The target is holo-[acyl-carrier-protein] synthase from Verrucomicrobiota, an enzyme that attaches a phosphopantetheine arm to acyl carrier protein. The site is mostly helical, with aromatic and basic side chains, a short stretch of strand and a glycine-rich loop.

Target sequence: MIFGIGTDIVEVDRIRKFCDKFEGKFLNRILLPTEQVYCLNYTDSAPYIAVRFAAKEAIAKAFGIGIGKKLGWHDIEIIREETGKPNVRLHGKAKFLMEKIGSEKIQISLSHTDKYATATAIIEAQSSSN

The starting minibinder, 75 residues long: ENDEVIEIYYDNGTYARLDKKDKTIKISTKDFSYSFTLKNIESIDRTAFQLIVFEAEYYDEEEFKEYVKELKAEQ

Here is the predicted structure of the unmutated complex.
């Protein structure tokens, strides 16, 4: 059963400007160290940072909340499987939210161009209310 | 009926509220609180508002007020 779905879109240039202006401060706020290593391995890291920003926003929307006190940027990690498929690893408060709704799985899809980055997240859960 | 309101709370104590009905934005960080209005506030979605809050958290009050002047000039 689908508990929630979220989508988000962000301009890559907007993220690039923040990366340029705030350098490591913006990256450290949004991304875990593993995500930073992955993104900064690209010559132009902005699209990869942008799509992770969008993914975390999309996941928060799928929970029905926003990024903040109940679900932080660092509670969500976007990883790449060996196949290149994106996946989600949850930490801290995100694990608590998953337990609360009875979910074990978040599905994501990521896409970007040189101008836009977008993500969709689906949270699956077994509802106890029938 | 509810007009759209976007609220952001962070563990570090940052609070921000965007109210599209009143066209107001209020941001409170550990360093300052500042409220302002924008005429074209309906164009600001949650993603854009998160970035505005980032500006507030990294700027001092004077720098943020200059940033707000730029936002208002884009209307």
């Amino acid at each position: 059963m689908i508990f929630g779905i979220g989508t988000d879109i962000v301009e890559v240039d907007r993220i690039r400007k923040f990366c340029d202006k705030f350098e490591g401060k913006f990256l450290n706020r949004i991304l875990l160290p593993t995500e930073q290593v992955y993104c900064l391995n690209y010559t132009d890291s902005a699209p990869y940072i942008a799509v992770r920003f969008a993914a975390k926003e999309a996941i928060a929307k799928a929970f029905g909340i926003g990024i903040g006190k109940k679900l932080g940027w660092h509670d969500i990690e976007i990883i790449r499987e060996e196949t290149g498929k994106p996946n989600v690893r949850l930490h801290g408060k995100a694990k608590f939210l998953m337990e609360k709704i009875g979910s074990e799985k978040i599905q994501i899809s990521l896409s970007h161009t040189d101008k836009y980055a977008t993500a969709t997240a689906i949270i699956e859960a077994q509802s106890s209310s029938n | 009926e509810n007009d759209e309101v976007i609220e952001i709370y962070y563990d570090n104590g940052t609070y921000a509220r965007l109210d599209k009905k009143d066209k107001t934005i209020k941001i409170s960080t550990k360093d300052f609180s500042y409220s302002f209005t924008l005429k074209n506030i309906e164009s600001i979605d949650r993603t854009a508002f998160q970035l505005i809050v980032f500006e507030a958290e990294y700027y001092d009050e004077e720098e943020f007020k200059e940033y707000v002047k730029e936002l208002k000039a884009e209307q």

Every structure and every effect on binding here comes from computation, not experiment. Each variant is made from the running best, initially the starting design, and compared with it.

Problem: Would T47L with Y58L make this binder worse or better at binding the target?

Solution: Far worse, by prediction. Binder T47 hydrogen-bonds to target D8 and rests against V10 and F53, while binder Y58, further along the same helix, meets target F22 and K25. Leucine cannot supply that hydrogen bond, but the variant has no reliable pose and neither change can be blamed alone.

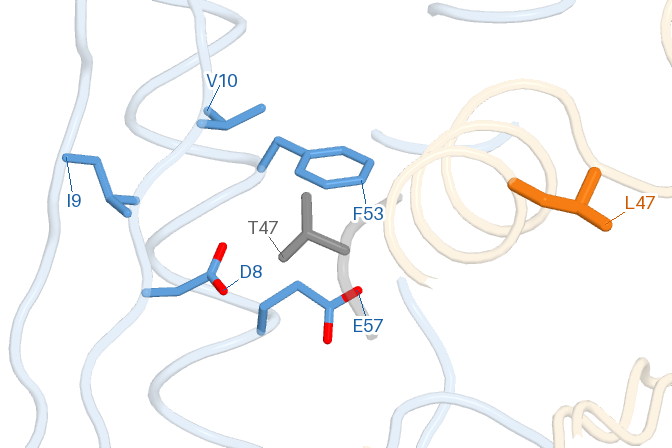
T47L overlaid on the earlier pose near target D8, V10 and F53, with the old side chain gray, the new one orange and target residues blue. Dashes in these pictures mark polar contacts in a single prediction; the text goes by what most predictions agree on, which may be fewer bonds.

Problem: How would you characterise the effect of L51F?

Solution: Unfavourable: predicted binding suffers. On the binder helix, L51 nestles among target R14, F18, F26 and F53. A rigid ring may be too bulky there, though the model cannot place the variant with confidence.

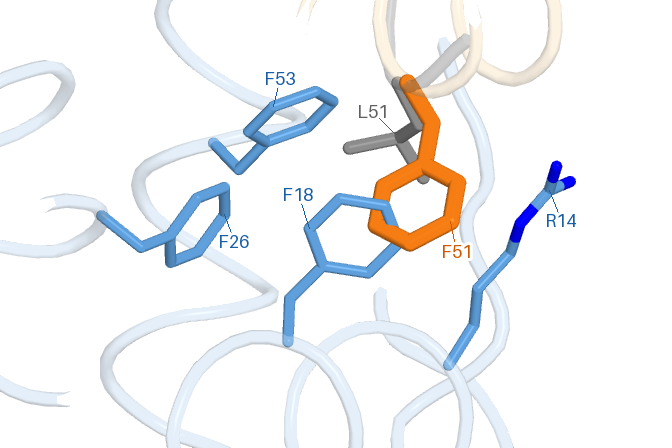
L51F overlaid on the earlier pose, among target R14, F18, F26 and F53.

Problem: Is there any binding benefit from Y9H with T47K?

Solution: None; the pair is a predicted liability. Y9, on the binder's first strand, bonds to target K69 backbone to backbone, which histidine could also do. That casts suspicion on the long lysine replacing T47, but no dependable pose confirms it.

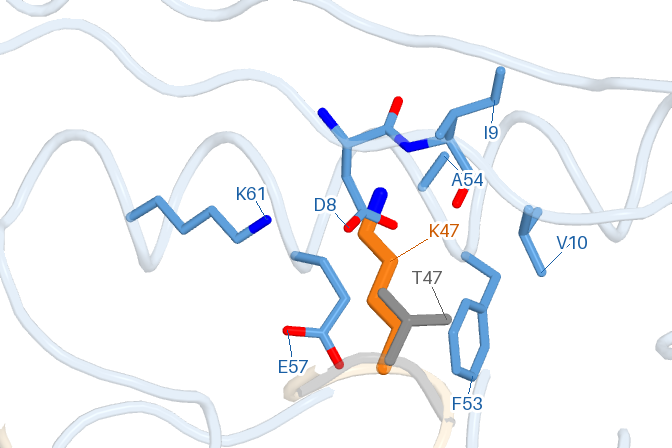
T47K overlaid on the earlier pose, near target D8, V10, F53 and E57.

Problem: Is complex formation favoured or disfavoured by T47M with Q50M?

Solution: Neither; predicted binding is about the same. These helix positions trade hydrogen bonds to target D8 and the I67 backbone for packing: M47 against target V10, R14, I15 and F18, and M50 against target F53. The pose shifts, giving binder D45 a salt bridge to target R14 and costing binder Y9 its backbone bond. Gains and losses seem to cancel, and the starting design stays.

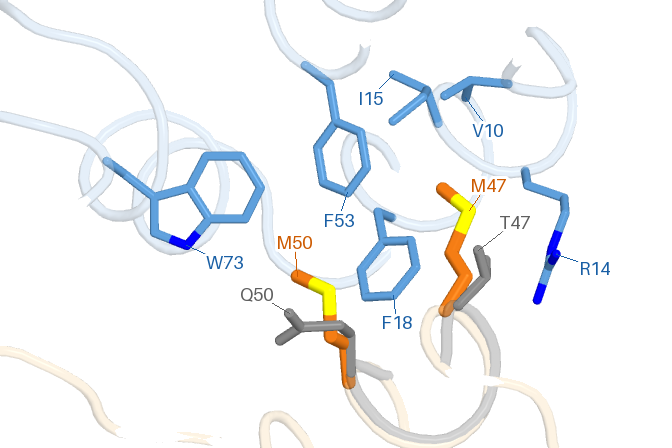
T47M and Q50M near target V10, R14, I15, F18 and F53, with the old binder overlaid on the new pose.

Problem: Would D11E with E55N make binding worse or better?

Solution: Worse, in the model. Binder D11, in a loop, forms a salt bridge with target K93. Binder E55, on the helix, forms another with target K21 and touches F18 and F22. Lengthening one acid and neutralising the other could disturb either bridge, but the resulting pose is uncertain.

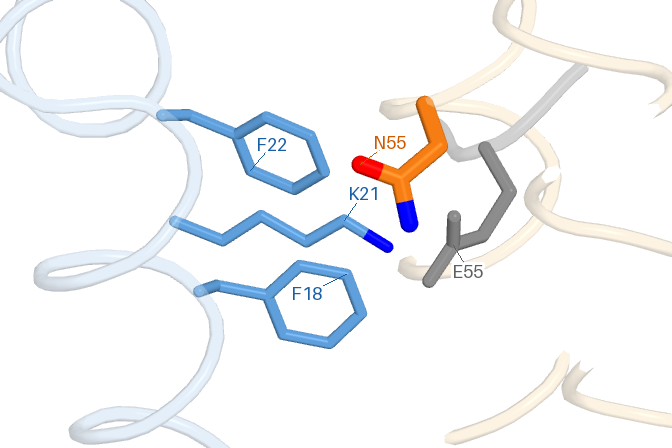
E55N beside target F18, K21 and F22.

Problem: What effect does D60S have on binding?

Solution: Neutral: predicted binding is essentially unaltered. Neither aspartate nor serine makes lasting contact with the target from this binder loop, which probably explains the indifference. The change is not kept.

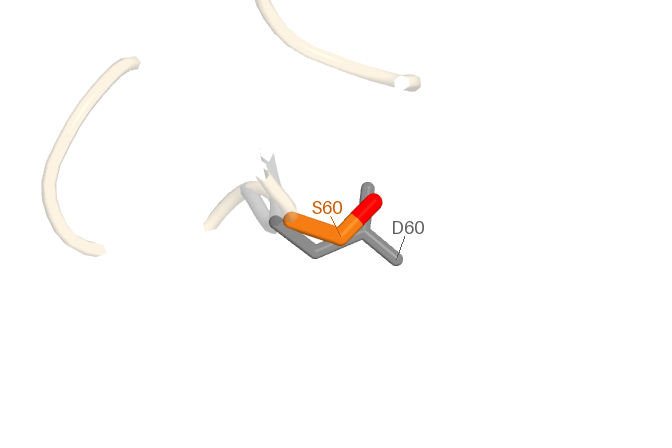
D60S, with no target residue near enough to draw.

Problem: Does binding gain anything from Y10R with E55K?

Solution: No, it is predicted to suffer. On the binder strand, Y10 lies against target R29, I67 and G68 and hydrogen-bonds to W73. The changes put positive charges where target R29 and K21 were neighbours, so repulsion is plausible, although no trustworthy pose emerges.

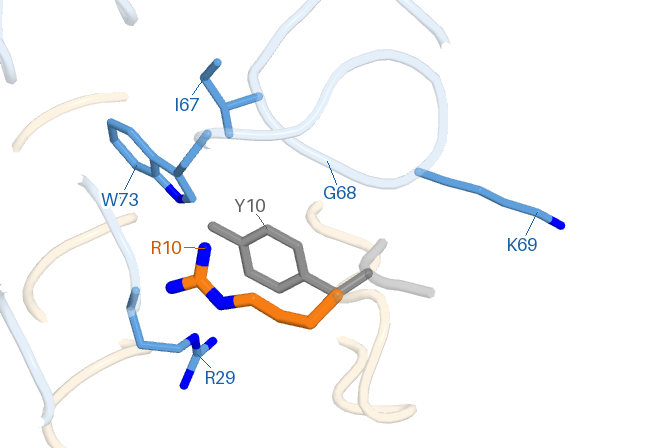
Y10R beside target R29, I67, G68 and W73.

Problem: Does Y58N favour or disfavour the complex?

Solution: It strongly favours the modelled complex and gives the new running best. The smaller asparagine keeps contact with target F22 but lets go of K25, which binder F54 picks up. Binder Y10 and Q50 gain packing against target W73, while Y10 leaves target I67. The benefit may lie in this wider resettling, since asparagine's own contacts do not explain it.

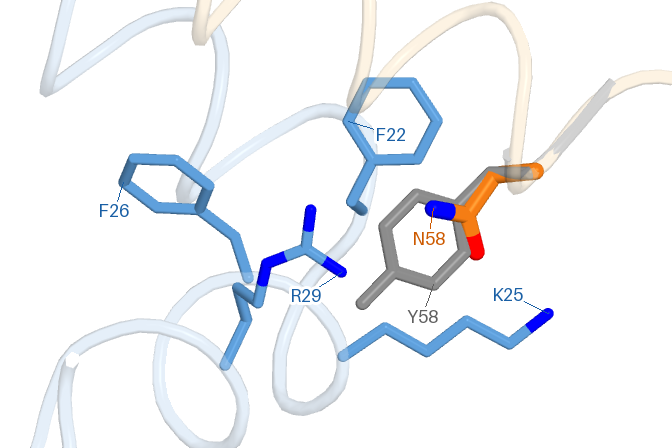
Y58N beside target F22, K25, F26 and R29.

Problem: Would D11W with E55Y weaken or strengthen binding?

Solution: Weaken it greatly, by prediction. Large aromatics replace the acids that pair with target K93 and K21, so neither salt bridge can form. Without a credible pose, lost charge cannot be separated from added bulk.

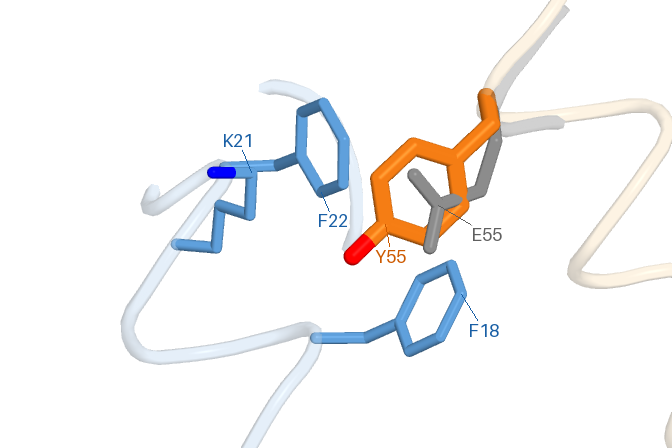
E55Y beside target F18, K21 and F22.

Problem: How would you describe the effect of Y10E?

Solution: Very unfavourable: computed binding falls sharply. Glutamate gains a salt bridge to target R29 but gives up tyrosine's packing against target R29, G68 and W73 and its hydrogen bond to W73. One charge pair apparently cannot replace a well-seated ring.

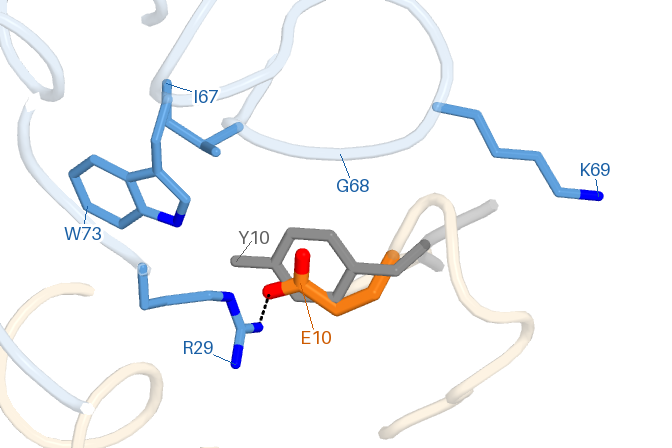
Y10E beside target R29, G68 and W73.

Problem: Is there any benefit from T47L alone?

Solution: None; it is a severe predicted liability. Leucine lacks the hydroxyl that bonds to target D8 and may crowd target V10 and F53. The pose is unresolved, so the mechanism is an inference, but this time the harm belongs to a single change.

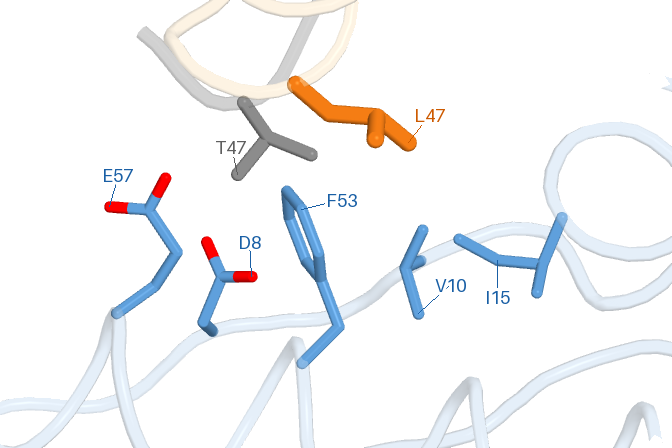
T47L beside target D8, V10 and F53.

Problem: Is complex formation favoured or disfavoured by T47S with N58F?

Solution: Favoured, in the model, and both changes enter the running best. Serine keeps the hydrogen bond to target D8 while shedding threonine's packing. Binder F58 spreads across target F18, F22, K25, F26 and R29, whose rings and long aliphatic stems should suit phenylalanine. Binder R46 also takes over from Q50 in bonding to the target I67 backbone. Neither change earns sole credit.

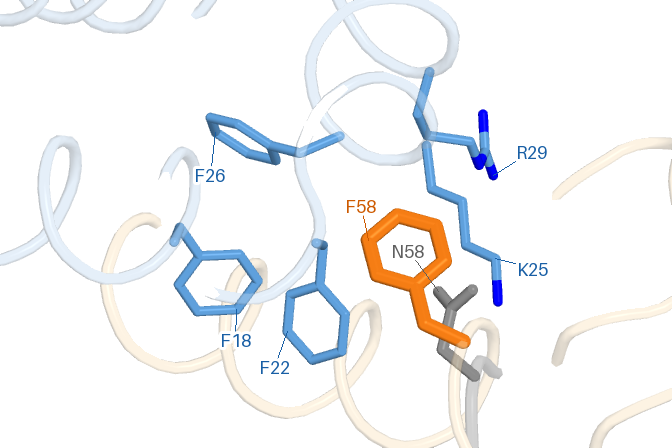
N58F among target F18, F22, K25, F26 and R29.

Problem: Would Y10D with F54D make for worse or better binding?

Solution: Far worse, as computed. From the binder helix, F54 contacts target F18, F26, R29, I30 and W73, and binder Y10 shares target R29 and W73 with it. Short, charged aspartates probably cover this largely nonpolar surface poorly, and no convincing pose is found.

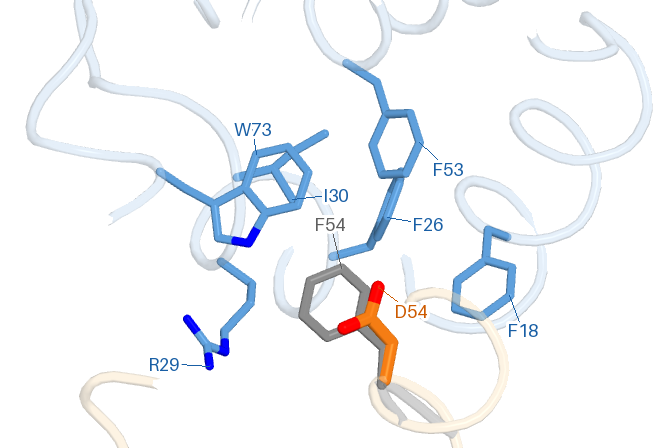
F54D overlaid on the earlier pose, among target F18, F26, R29, I30 and W73.

Problem: What is the effect of R46F with F58S?

Solution: Very unfavourable for predicted binding. On the binder helix, F46 still touches target G66 but loses the bond to the I67 backbone, and S58 reaches only target F22. Binder Q50 regains its backbone bond, yet Y10 loses packing against target R29, I67 and G68. Either change could drive the decline.

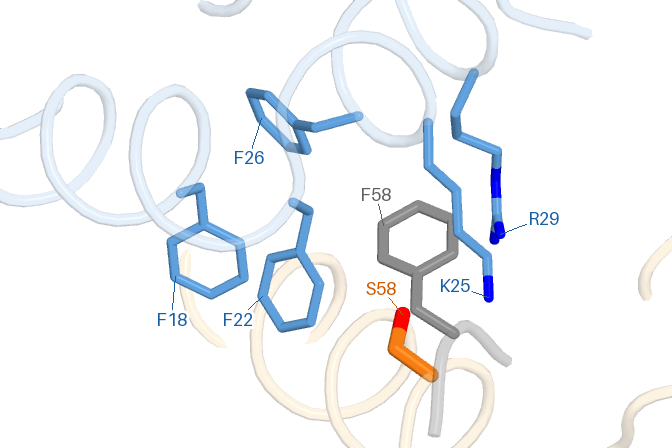
F58S among target F18, F22, K25, F26 and R29.

Problem: Does Y10W with Q50I bring any binding benefit?

Solution: No, it carries a predicted cost. Tryptophan bonds to the target I67 backbone but loses tyrosine's packing and its bond to target W73. Isoleucine adds contact with target E57, while binder R46 parts from target G66 and I67. The new contacts seem not to repay the losses.

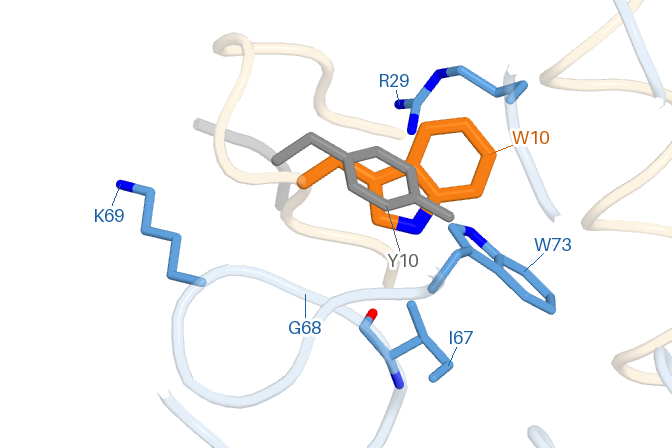
Y10W beside target R29, I67, G68 and W73.

Problem: Is the complex favoured or disfavoured by A48Y with E55A?

Solution: Favoured, by prediction, and both changes are carried forward. On the binder helix, A48 only grazes target R14, whereas tyrosine lies against it, a pairing that often suits arginine. Binder A55 keeps target F18 but gives up F22 and the K21 salt bridge, and binder Q50 again bonds to the target I67 backbone. That bridge is dispensable in this combination, though each change's share is unknown.

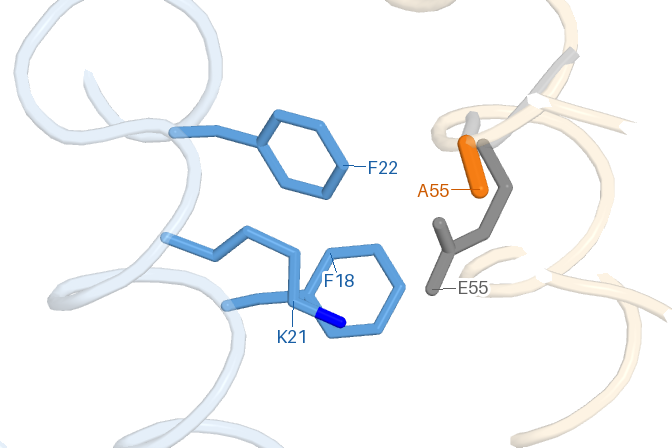
E55A beside target F18, K21 and F22.

Problem: Would Y10S with Y48S leave binding worse or better?

Solution: Worse, in the model, so the running best stands. Binder S10 merely brushes target R29, G68 and K69, and binder S48 scarcely reaches target R14. Binder D11 switches its salt bridge from target K93 to R29. The serines are probably too small to replace the rings' packing.

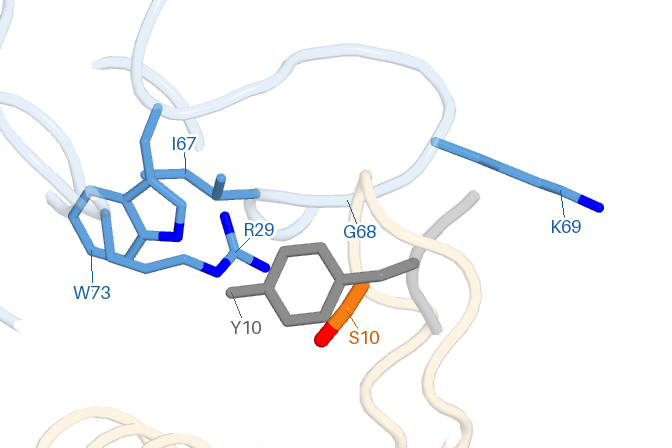
Y10S beside target R29, G68, K69 and W73.

The best design overall carries T47S, A48Y, E55A and Y58F relative to the start. It is predicted to bind far better, with a confidently modelled interface.

Its sequence: ENDEVIEIYYDNGTYARLDKKDKTIKISTKDFSYSFTLKNIESIDRSYFQLIVFAAEFYDEEEFKEYVKELKAEQ

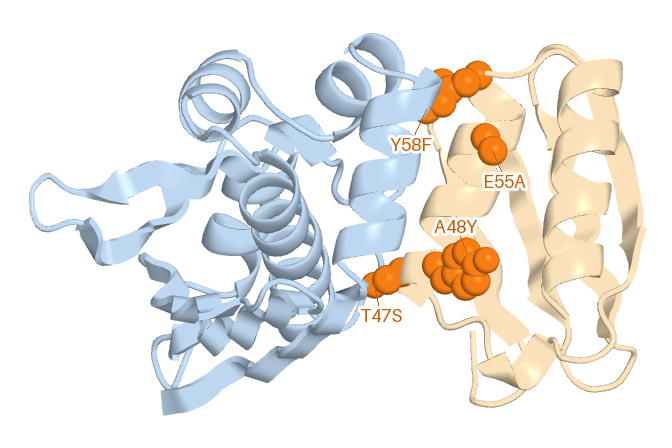
The whole final complex, with the target pale blue, the binder pale orange and side chains that differ from the start as orange spheres.

What, then, does this target want? The predictions favour a binder helix that presents L51, F54 and F58 to the nonpolar surface around target F18, F22, F26 and F53. Leucine does better than phenylalanine at 51. Position 58 follows no simple size rule: asparagine far outperforms tyrosine, and phenylalanine improves on asparagine in company with T47S.

On the binder strand, the predictions favour tyrosine at 10, which both packs and hydrogen-bonds to target W73. It is flanked by the backbone bond from binder Y9 to target K69 and the salt bridge from binder D11 to target K93. Binder position 47 does well with a small hydroxyl side chain facing target D8, although methionine is tolerated alongside Q50M in a shifted pose. Binder R46 and Q50 hold the target I67 backbone, binder E57 pairs with target R29, and binder Y48 and A55 are favoured together.

The clearest things to avoid in the binder are leucine at 47, glutamate at 10 and phenylalanine at 51, each a predicted loss on its own. Paired changes also caution against replacing D11 or trading the interface rings for serine or aspartate.